Tuning a nanobody against a copper-binding protein

The surface this nanobody covered on its target, a copper-binding protein, was a stretch of beta strands and neighboring loops, dotted with arginines, glutamates and glutamines. The structures and outcomes that follow were all computed, with no affinity measurements behind them.

Target sequence: MKLRYSFCVSLLVCLLASQWVAADDITRRATRLEPLELNAADGFSIKRYELEAGVYYRWRIQSDGLEEYKLLAPDFFRESWIDQVVVEGLEVKPMGLHAVEFDRSGQMDVWFVTIRPGTYPFYIEGLERQGFSGEFVVK

Starting nanobody: QVQLVESGGGLVQVGGSLRLSCVVSGSVFNIESIGWYRQAPGKRREMVADIYSDGDTLYAGSVKGRFTISRDNAKKTSYLQMNNVKPEDTGVYYCRLYAFKDYWGQGTQVTVSS

Predicted starting complex, target first:
């Protein structure tokens, strides 16, 4: 009676179990937030963003150019990793962010990961009571 | 020079459908997104839908599930399929192309009537 050894050292099973997704393509995708419109008559177009900690976001901010807008979110920027600010295709890689400021009509994209759950105000300096106050809710 | 030409606007009944087109002519490098904004009388222009170069889409909450954006890269054309339209969908619809800066069409009127 011959006992046949069966080695299931199957390279096929390892290959099936080791199918790779192209992780670089996935990890570089950002969740694109609805754009924040700065309008002199109406204030912020969006007063509340609901975010998840650890997610990579793109925040587009668009100015009507009818006021000078200094956008501040000091607690939010301090609790986030700011990957870049993009203006007309030019990428700024800052070590931190204090403000973004619009003296004209235009668009800036802020790319970030927020780490710490919490509620973080964002506002236009000096125009808070004119509809330029909002919040990020990070969970 | 870059030109965006919208078409397909007009009168549509509540609950009906309409398809808008935006044809891009001229040379544009590194198109990031093409999309649609709208402006109702007395209101600010608002984003309706965007489609990005990677195929991702973004919709305003007020149109999600009713409108569908698509594109044909070979024809440099974006489409907005508007289904189950409501009176609040009335306005001028603008095509927007983003490639380092904004390019805007002249707009096409959509009027939703009962």
């Amino acid at each position: 009676m011959k006992l046949r050894y069966s080695f299931c050292v199957s390279l096929l099973v390892c290959l099936l179990a080791s199918q790779w997704v192209a992780a670089d393509d996935i990890t570089r995708r950002a969740t694109r937030l609805e754009p924040l419109e700065l309008n002199a008559a109406d204030g912020f177009s969006i007063k509340r963003y609901e975010l998840e900690a650890g997610v990579y976001y793109r925040w587009r901010i668009q100015s009507d150019g009818l006021e000078e807008y200094k956008l501040l979110a000091p607690d939010f920027f301090r609790e986030s990793w700011i990957d870049q600010v993009v203006v007309e295709g030019l990428e700024v890689k800052p070590m931190g962010l204090h403000a973004v400021e619009f003296d004209r009509s235009g668009q800036m994209d802020v790319w970030f990961v927020t780490i710490r759950p919490g509620t973080y105000p964002f506002y236009i300096e000096g125009l808070e009571r004119q509809g330029f106050s909002g919040e990020f809710v990070v969970k | 020079q870059v030109q965006l030409v919208e078409s397909g606007g007009g009168l549509v009944q509540v609950g009906g459908s309409l398809r808008l087109s935006c044809v891009v002519s001229g040379s544009v490098f590194n198109i990031e997104s093409i999309g649609w904004y709208r402006q109702a009388p007395g209101k600010r222009r608002e984003m309706v839908a965007d489609i990005y170069s990677d195929g991702d889409t973004l919709y305003a909450g007020s149109v999600k599930g009713r409108f569908t954006i698509s594109r044909d890269n070979a024809k440099k054309t974006s489409y907005l399929q508007m289904n189950n339209v409501k009176p609040e969908d009335t306005g001028v619809y603008y095509c927007r192309l983003y490639a380092f800066k904004d390019y805007w069409g002249q707009g096409t009127q959509v009027t939703v009537s009962s």

Residues are numbered sequentially along each chain, without an antibody numbering scheme. Mutations always refer to the nanobody. Each mutant was built from the current lead, initially the starting sequence, and compared with it.

The first mutant changed aspartate 54 to serine and phenylalanine 100 to serine, and was disfavored by the calculation. Asp54, in the CDR2 loop, had formed a salt bridge with the target's Arg32, while Phe100 in CDR3 had rested against target Glu88 and Gly89. Serine offers neither the charge nor the bulk, but the mutant could not be placed reliably, leaving the cause uncertain.

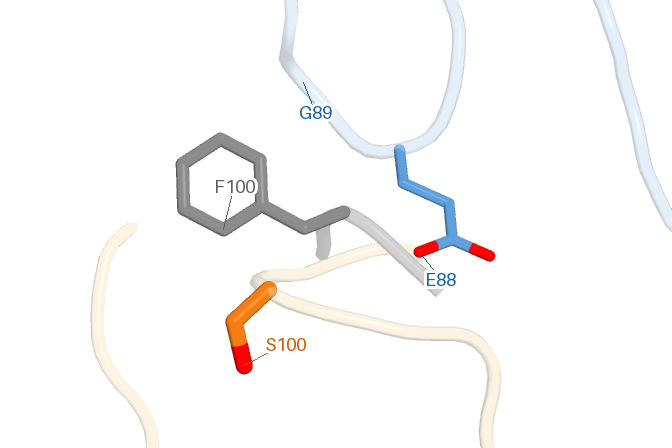
Phenylalanine 100 to serine near target Glu88 and Gly89, overlaid on the earlier pose, with the old side chain gray, the new one orange and target residues blue. Dashes in these pictures mark polar contacts in a single prediction; only those that persist from model to model count as bonds in the text.

With phenylalanine 100 to lysine and aspartate 102 to phenylalanine, predicted affinity was far lower. Asp102, in CDR3, had no lasting contact to lose. A lysine might have paired with target Glu88, but no dependable binding geometry emerged to support that idea.

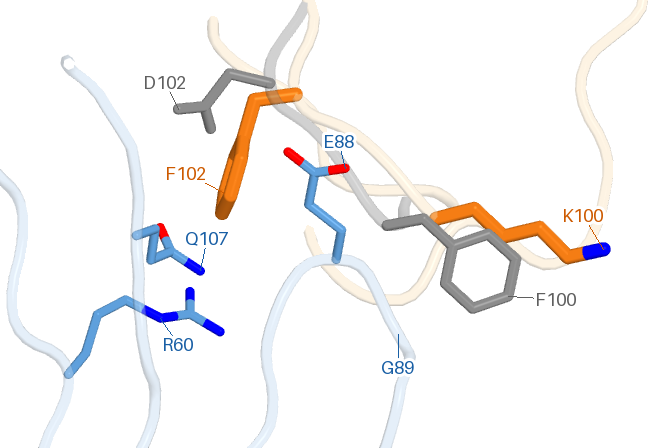
Phenylalanine 100 to lysine and aspartate 102 to phenylalanine, overlaid on the earlier pose beside target Arg60, Glu88 and Gln107.

Leucine 58 to tryptophan, together with aspartate 102 to serine, weakened the modelled interaction. Leu58 in CDR2 had only grazed the target's Arg32 to Pro35 loop and Arg58. Tryptophan may have been too large there, though the mutant's placement was too uncertain to tell.

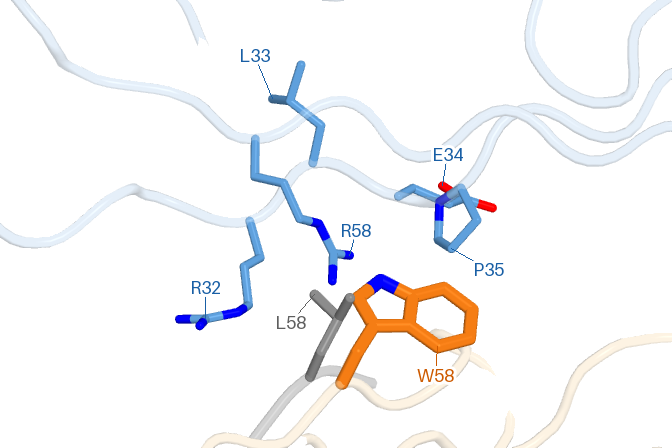
Leucine 58 to tryptophan beside target residues Arg32 through Pro35 and Arg58.

Next came serine 33 to glutamine and aspartate 56 to glutamine, and the modelled interface deteriorated sharply. Ser33 in CDR1 had brushed target Arg60, and Asp56 in CDR2 had been salt-bridged to target Arg32. Added bulk at the first site or lost charge at the second could have been responsible.

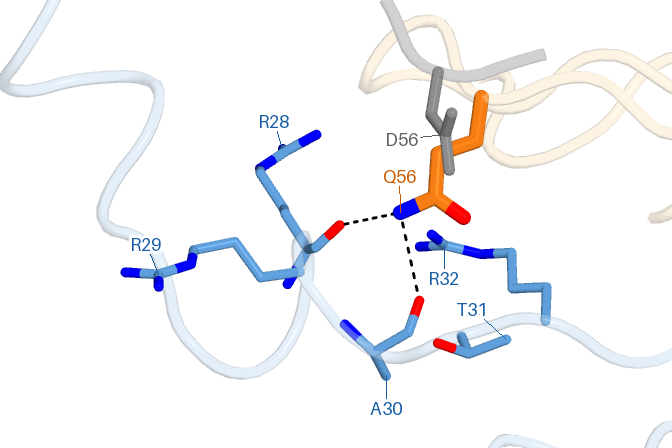
Aspartate 56 to glutamine beside target residues Arg28 through Arg32.

Glutamate 32 to aspartate plus phenylalanine 100 to glycine was predicted to improve binding. Glu32 in CDR1 had bridged to target Arg58 and Arg60, but also lay near the like-charged Asp109. The shorter Asp32 kept the Arg60 bridge and shed the other interactions, perhaps relieving repulsion. Gly100 only skimmed Glu88 and Gly89, so the aromatic ring was dispensable here, and the nanobody's framework Arg44 gained contact with target Asp42. This mutant became the current lead.

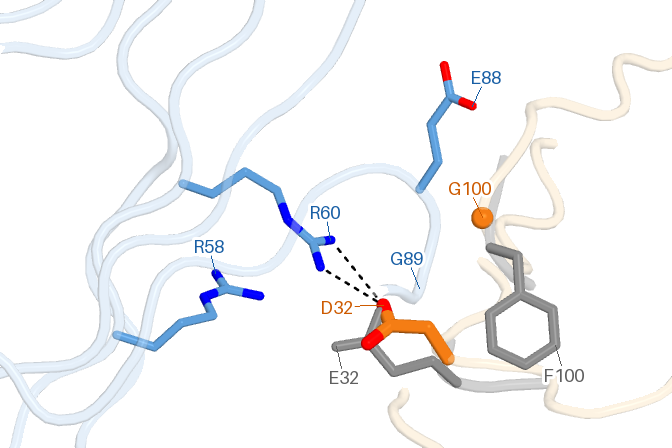
Glutamate 32 to aspartate and phenylalanine 100 to glycine, with target Arg58, Arg60, Glu88 and Gly89.

A mutant combining serine 33 to valine, tyrosine 52 to leucine, aspartate 56 to asparagine and leucine 58 to phenylalanine was strongly disfavored by the calculation. Tyr52 in CDR2 had lain against target Arg32 and Arg58, hydrogen bonding to the latter. Leucine cannot make that bond, and asparagine lacks the charge of Asp56, so the arginines probably lost polar partners.

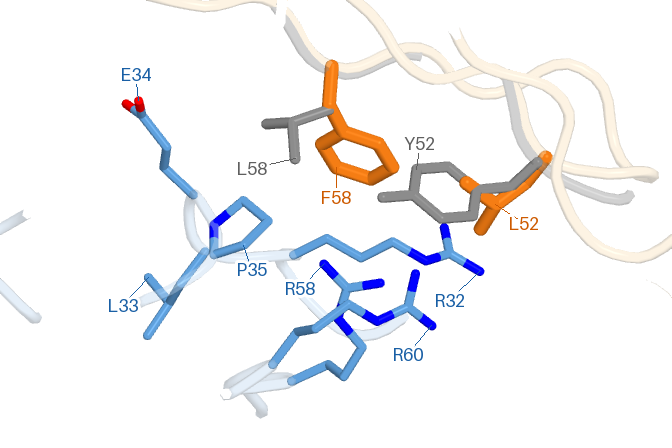
Tyrosine 52 to leucine and leucine 58 to phenylalanine, overlaid on the earlier pose near target Arg32, Pro35, Arg58 and Arg60.

Pairing serine 33 to glutamine with tyrosine 98 to phenylalanine made the modelled interaction much weaker. Tyr98 in CDR3 had leaned on target Gln107 and hydrogen bonded to it. Phenylalanine keeps the ring without the hydroxyl, although a glutamine crowding target Arg60 was another possible cause.

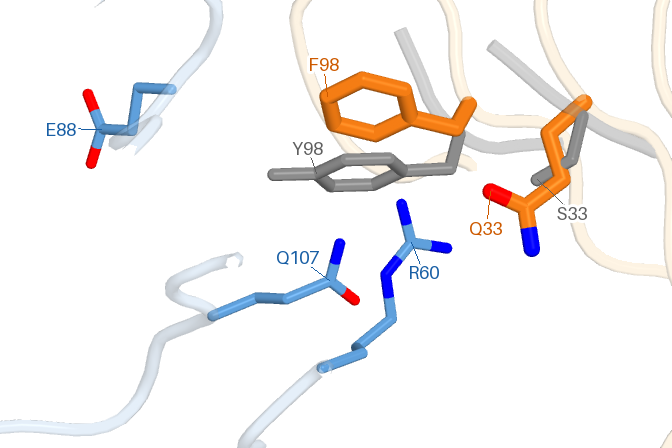
Serine 33 to glutamine and tyrosine 98 to phenylalanine, overlaid on the earlier pose with target Arg60, Glu88 and Gln107.

Isoleucine 31 to valine, tyrosine 52 to glutamate, aspartate 56 to glutamate and aspartate 102 to phenylalanine together gave higher predicted affinity. Glu52 formed salt bridges with target Arg32, Arg58 and Arg60, a natural role for a carboxylate amid positive charge. Glu56 lay along Arg32 without the former salt bridge, Phe102 settled against target Gln62 and Gly106, and position 31 in CDR1 still made no steady contact.

Elsewhere, the nanobody's Asp32, Arg96 and Tyr98 gained hydrogen bonds to target Gln107, Gln62 and Glu88, respectively, and Arg96 no longer sat close to the like-charged Arg60. Framework Tyr37 lost its bond to target Gln62, and Arg44 its contact with target Asn39. All four mutations passed into the current lead.

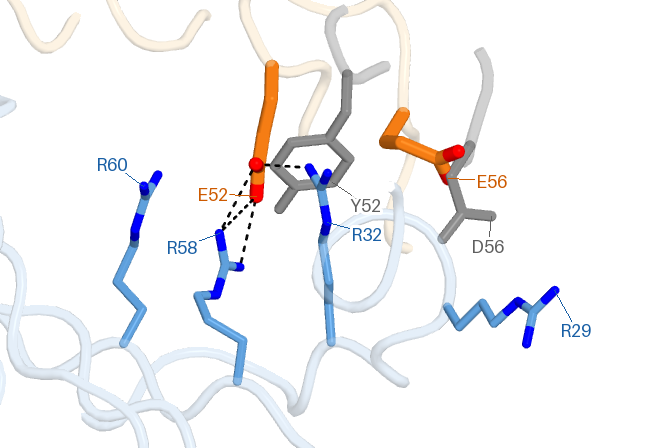
Tyrosine 52 to glutamate and aspartate 56 to glutamate among target Arg29, Arg32, Arg58 and Arg60.

Changing glutamate 52 to tyrosine and glutamate 56 to aspartate was predicted to impair binding severely. These reversions removed the charge that had joined the target's arginines, and no trustworthy pose remained. Val31 and Phe102 were evidently not enough without one or both glutamates.

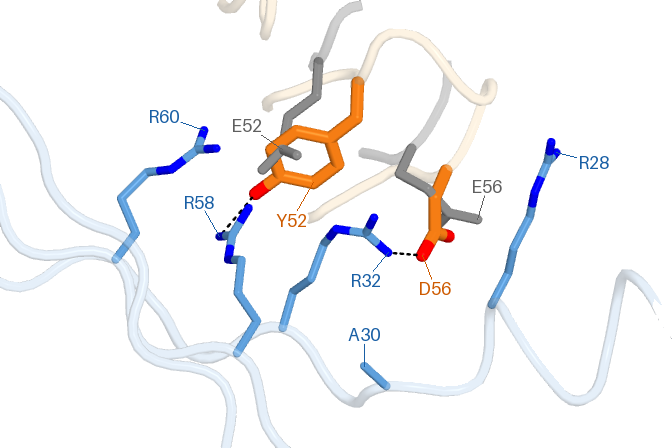
Glutamate 52 to tyrosine and glutamate 56 to aspartate, with target Arg28, Arg32, Arg58 and Arg60.

The modelled interface deteriorated greatly with serine 33 to methionine, glutamate 52 to aspartate, glycine 100 to glutamate and phenylalanine 102 to asparagine. Aspartate might have been too short to span the target's arginines, Glu100 could have repelled target Glu88, and Asn102 had no ring to lay on Gln62 and Gly106. These possibilities could not be separated.

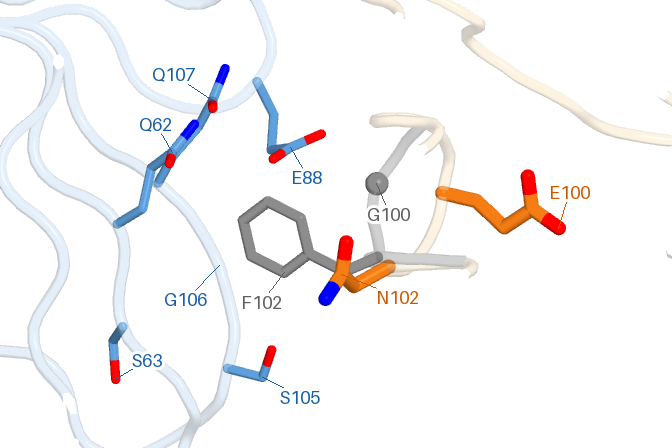
Glycine 100 to glutamate and phenylalanine 102 to asparagine, overlaid on the earlier pose near target Gln62, Glu88, Gly106 and Gln107.

Aspartate 32 to lysine, aspartate 54 to glycine, leucine 58 to tryptophan and tyrosine 98 to phenylalanine lowered predicted affinity by a wide margin. Lysine put a positive charge where Asp32 had paired with target Arg60, a likely source of repulsion. The mutant also lacked Asp54's charge for target Arg32 and Tyr98's hydroxyl for target Glu88.

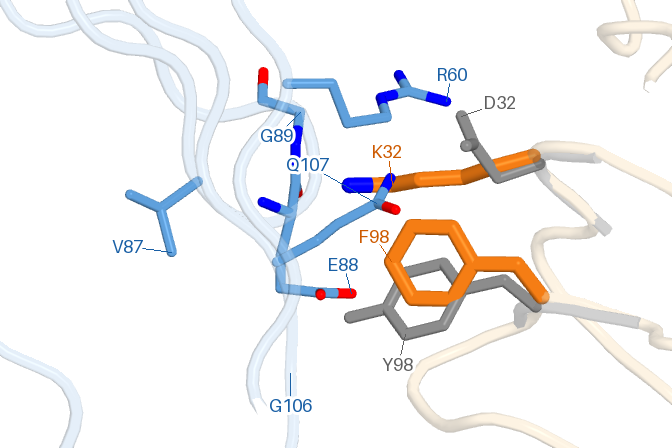
Aspartate 32 to lysine and tyrosine 98 to phenylalanine, overlaid on the earlier pose with target Arg60, Glu88 and Gln107.

The calculation heavily disfavored glutamate 52 to leucine combined with aspartate 54 to tyrosine. Both acids had been salt-bridged to target Arg32, and Glu52 to Arg58 and Arg60 as well. Neutral replacements presumably left that positive patch poorly compensated.

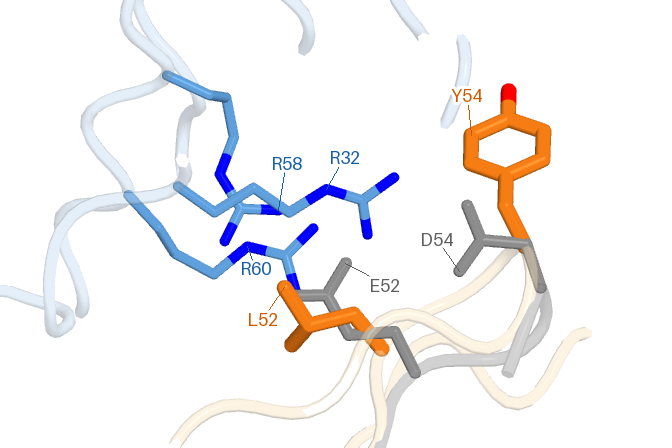
Glutamate 52 to leucine and aspartate 54 to tyrosine, overlaid on the earlier pose beside target Arg32, Arg58 and Arg60.

With arginine 96 to methionine and lysine 101 to serine, both in CDR3, the modelled interaction got stronger. Met96 made only light contact with target Gln62, where Arg96 had hydrogen bonded, and position 101 had no steady partner before or after. The contacts did not explain the gain, though carrying less positive charge toward an arginine-rich patch may have helped. Both mutations joined the current lead.

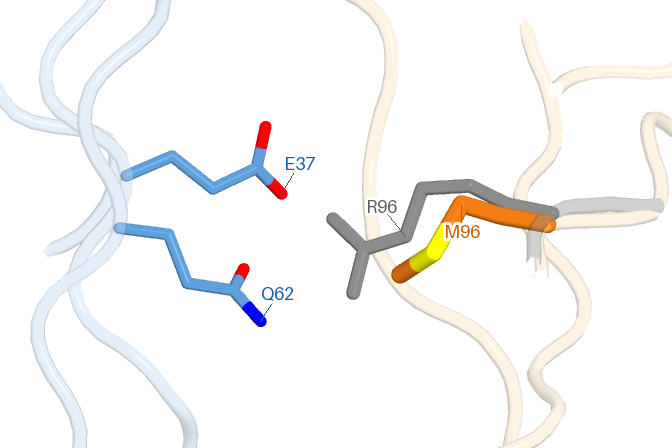
Arginine 96 to methionine near target Glu37 and Gln62.

Glutamate 52 to glycine alongside leucine 58 to threonine left predicted affinity much lower. Glycine removed the side chain engaging the target's arginines, and threonine offered less nonpolar surface where Leu58 had nestled against target Arg32 and Pro35. Either loss could have loosened CDR2's hold.

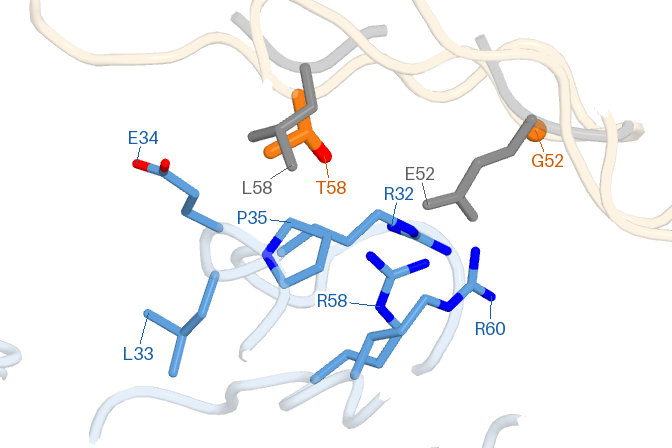
Glutamate 52 to glycine and leucine 58 to threonine, with target Arg32, Pro35, Arg58 and Arg60.

For aspartate 54 to serine with tyrosine 98 to arginine, the modelled interface deteriorated markedly. Ser54 could not keep the salt bridge to target Arg32. Tyr98 had sat against target Glu88 and Gln107, hydrogen bonding to Glu88, and arginine may have been a poor substitute for its ring despite the complementary charge.

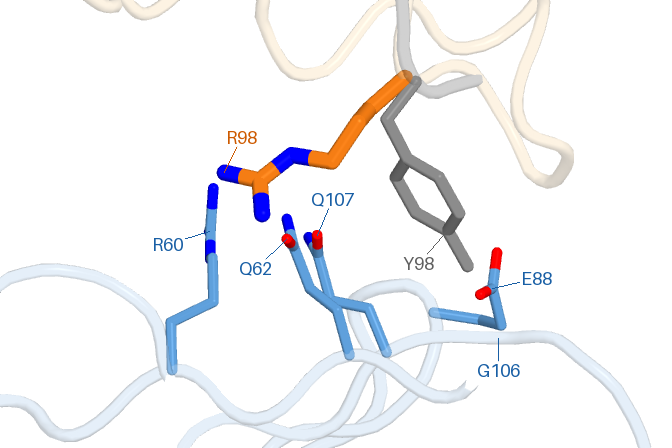
Tyrosine 98 to arginine, overlaid on the earlier pose near target Arg60, Glu88 and Gln107.

Aspartate 32 to proline and phenylalanine 102 to tryptophan were together predicted to impair binding greatly. Proline could supply neither Asp32's salt bridge to target Arg60 nor its hydrogen bond to Gln107, and might have distorted CDR1. Tryptophan may also have outgrown the space by target Gln62 and Gly106.

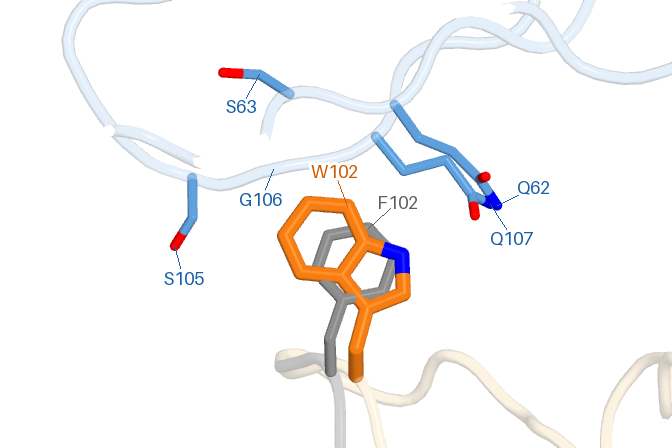
Phenylalanine 102 to tryptophan beside target Gln62, Gly106 and Gln107.

Aspartate 54 to histidine, glutamate 56 to aspartate, glycine 100 to lysine and phenylalanine 102 to valine yielded a far weaker modelled interaction. The mutations removed one acid and shortened another beside target Arg32, added bulk near Glu88, and took away the ring on Gln62 and Gly106. Without a reliable pose, no single cause stood out.

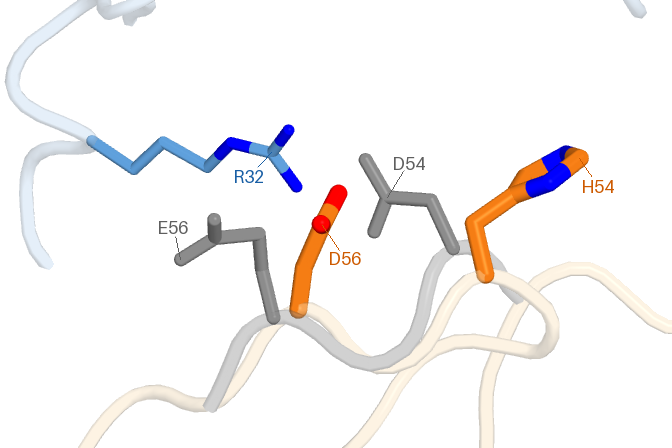
Aspartate 54 to histidine and glutamate 56 to aspartate, overlaid on the earlier pose beside target Arg32.

The best design overall was the lead that acquired Met96 and Ser101, on top of Val31, Asp32, Glu52, Glu56, Gly100 and Phe102. Its interface was modelled with confidence, and its predicted affinity was far higher than that of the starting nanobody.

Final nanobody: QVQLVESGGGLVQVGGSLRLSCVVSGSVFNVDSIGWYRQAPGKRREMVADIESDGETLYAGSVKGRFTISRDNAKKTSYLQMNNVKPEDTGVYYCMLYAGSFYWGQGTQVTVSS

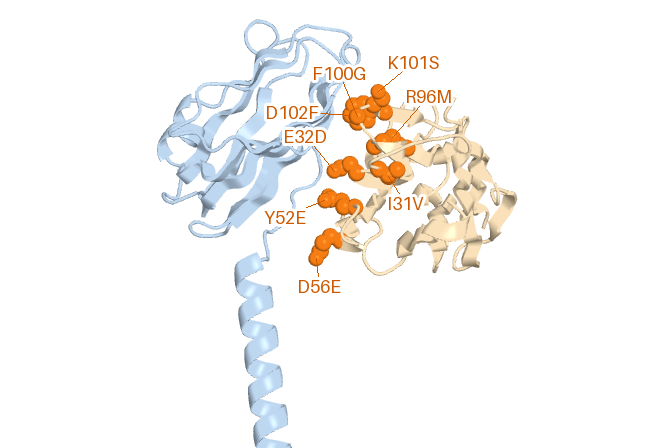
The final complex, with the target pale blue, the nanobody pale orange and side chains that differ from the start as orange spheres.

For this target, the predictions favored acids facing Arg32, Arg58 and Arg60. On the nanobody, that meant glutamate at 52 reaching across the cluster, aspartate at 32 for Arg60, and aspartate at 54 and glutamate at 56 beside Arg32. Around them, the preferred arrangement had leucine at 58 against target Arg32 and Pro35, tyrosine at 98 for Glu88 and Gln107, and phenylalanine at 102 on Gln62 and Gly106. The unchanged framework contributed too, with Arg44 bonding to the target backbone from Asp42 to Phe44, Arg45 pairing with Glu37, and Met47 resting on Glu34 and Pro35.

The calculations also favored small residues at nanobody positions 33 and 100 and neutral ones at 96 and 101. They argued against neutralizing or reversing the acids, enlarging Leu58, or replacing Tyr98. Because every mutant carried several mutations, these preferences are better supported as a pattern than position by position.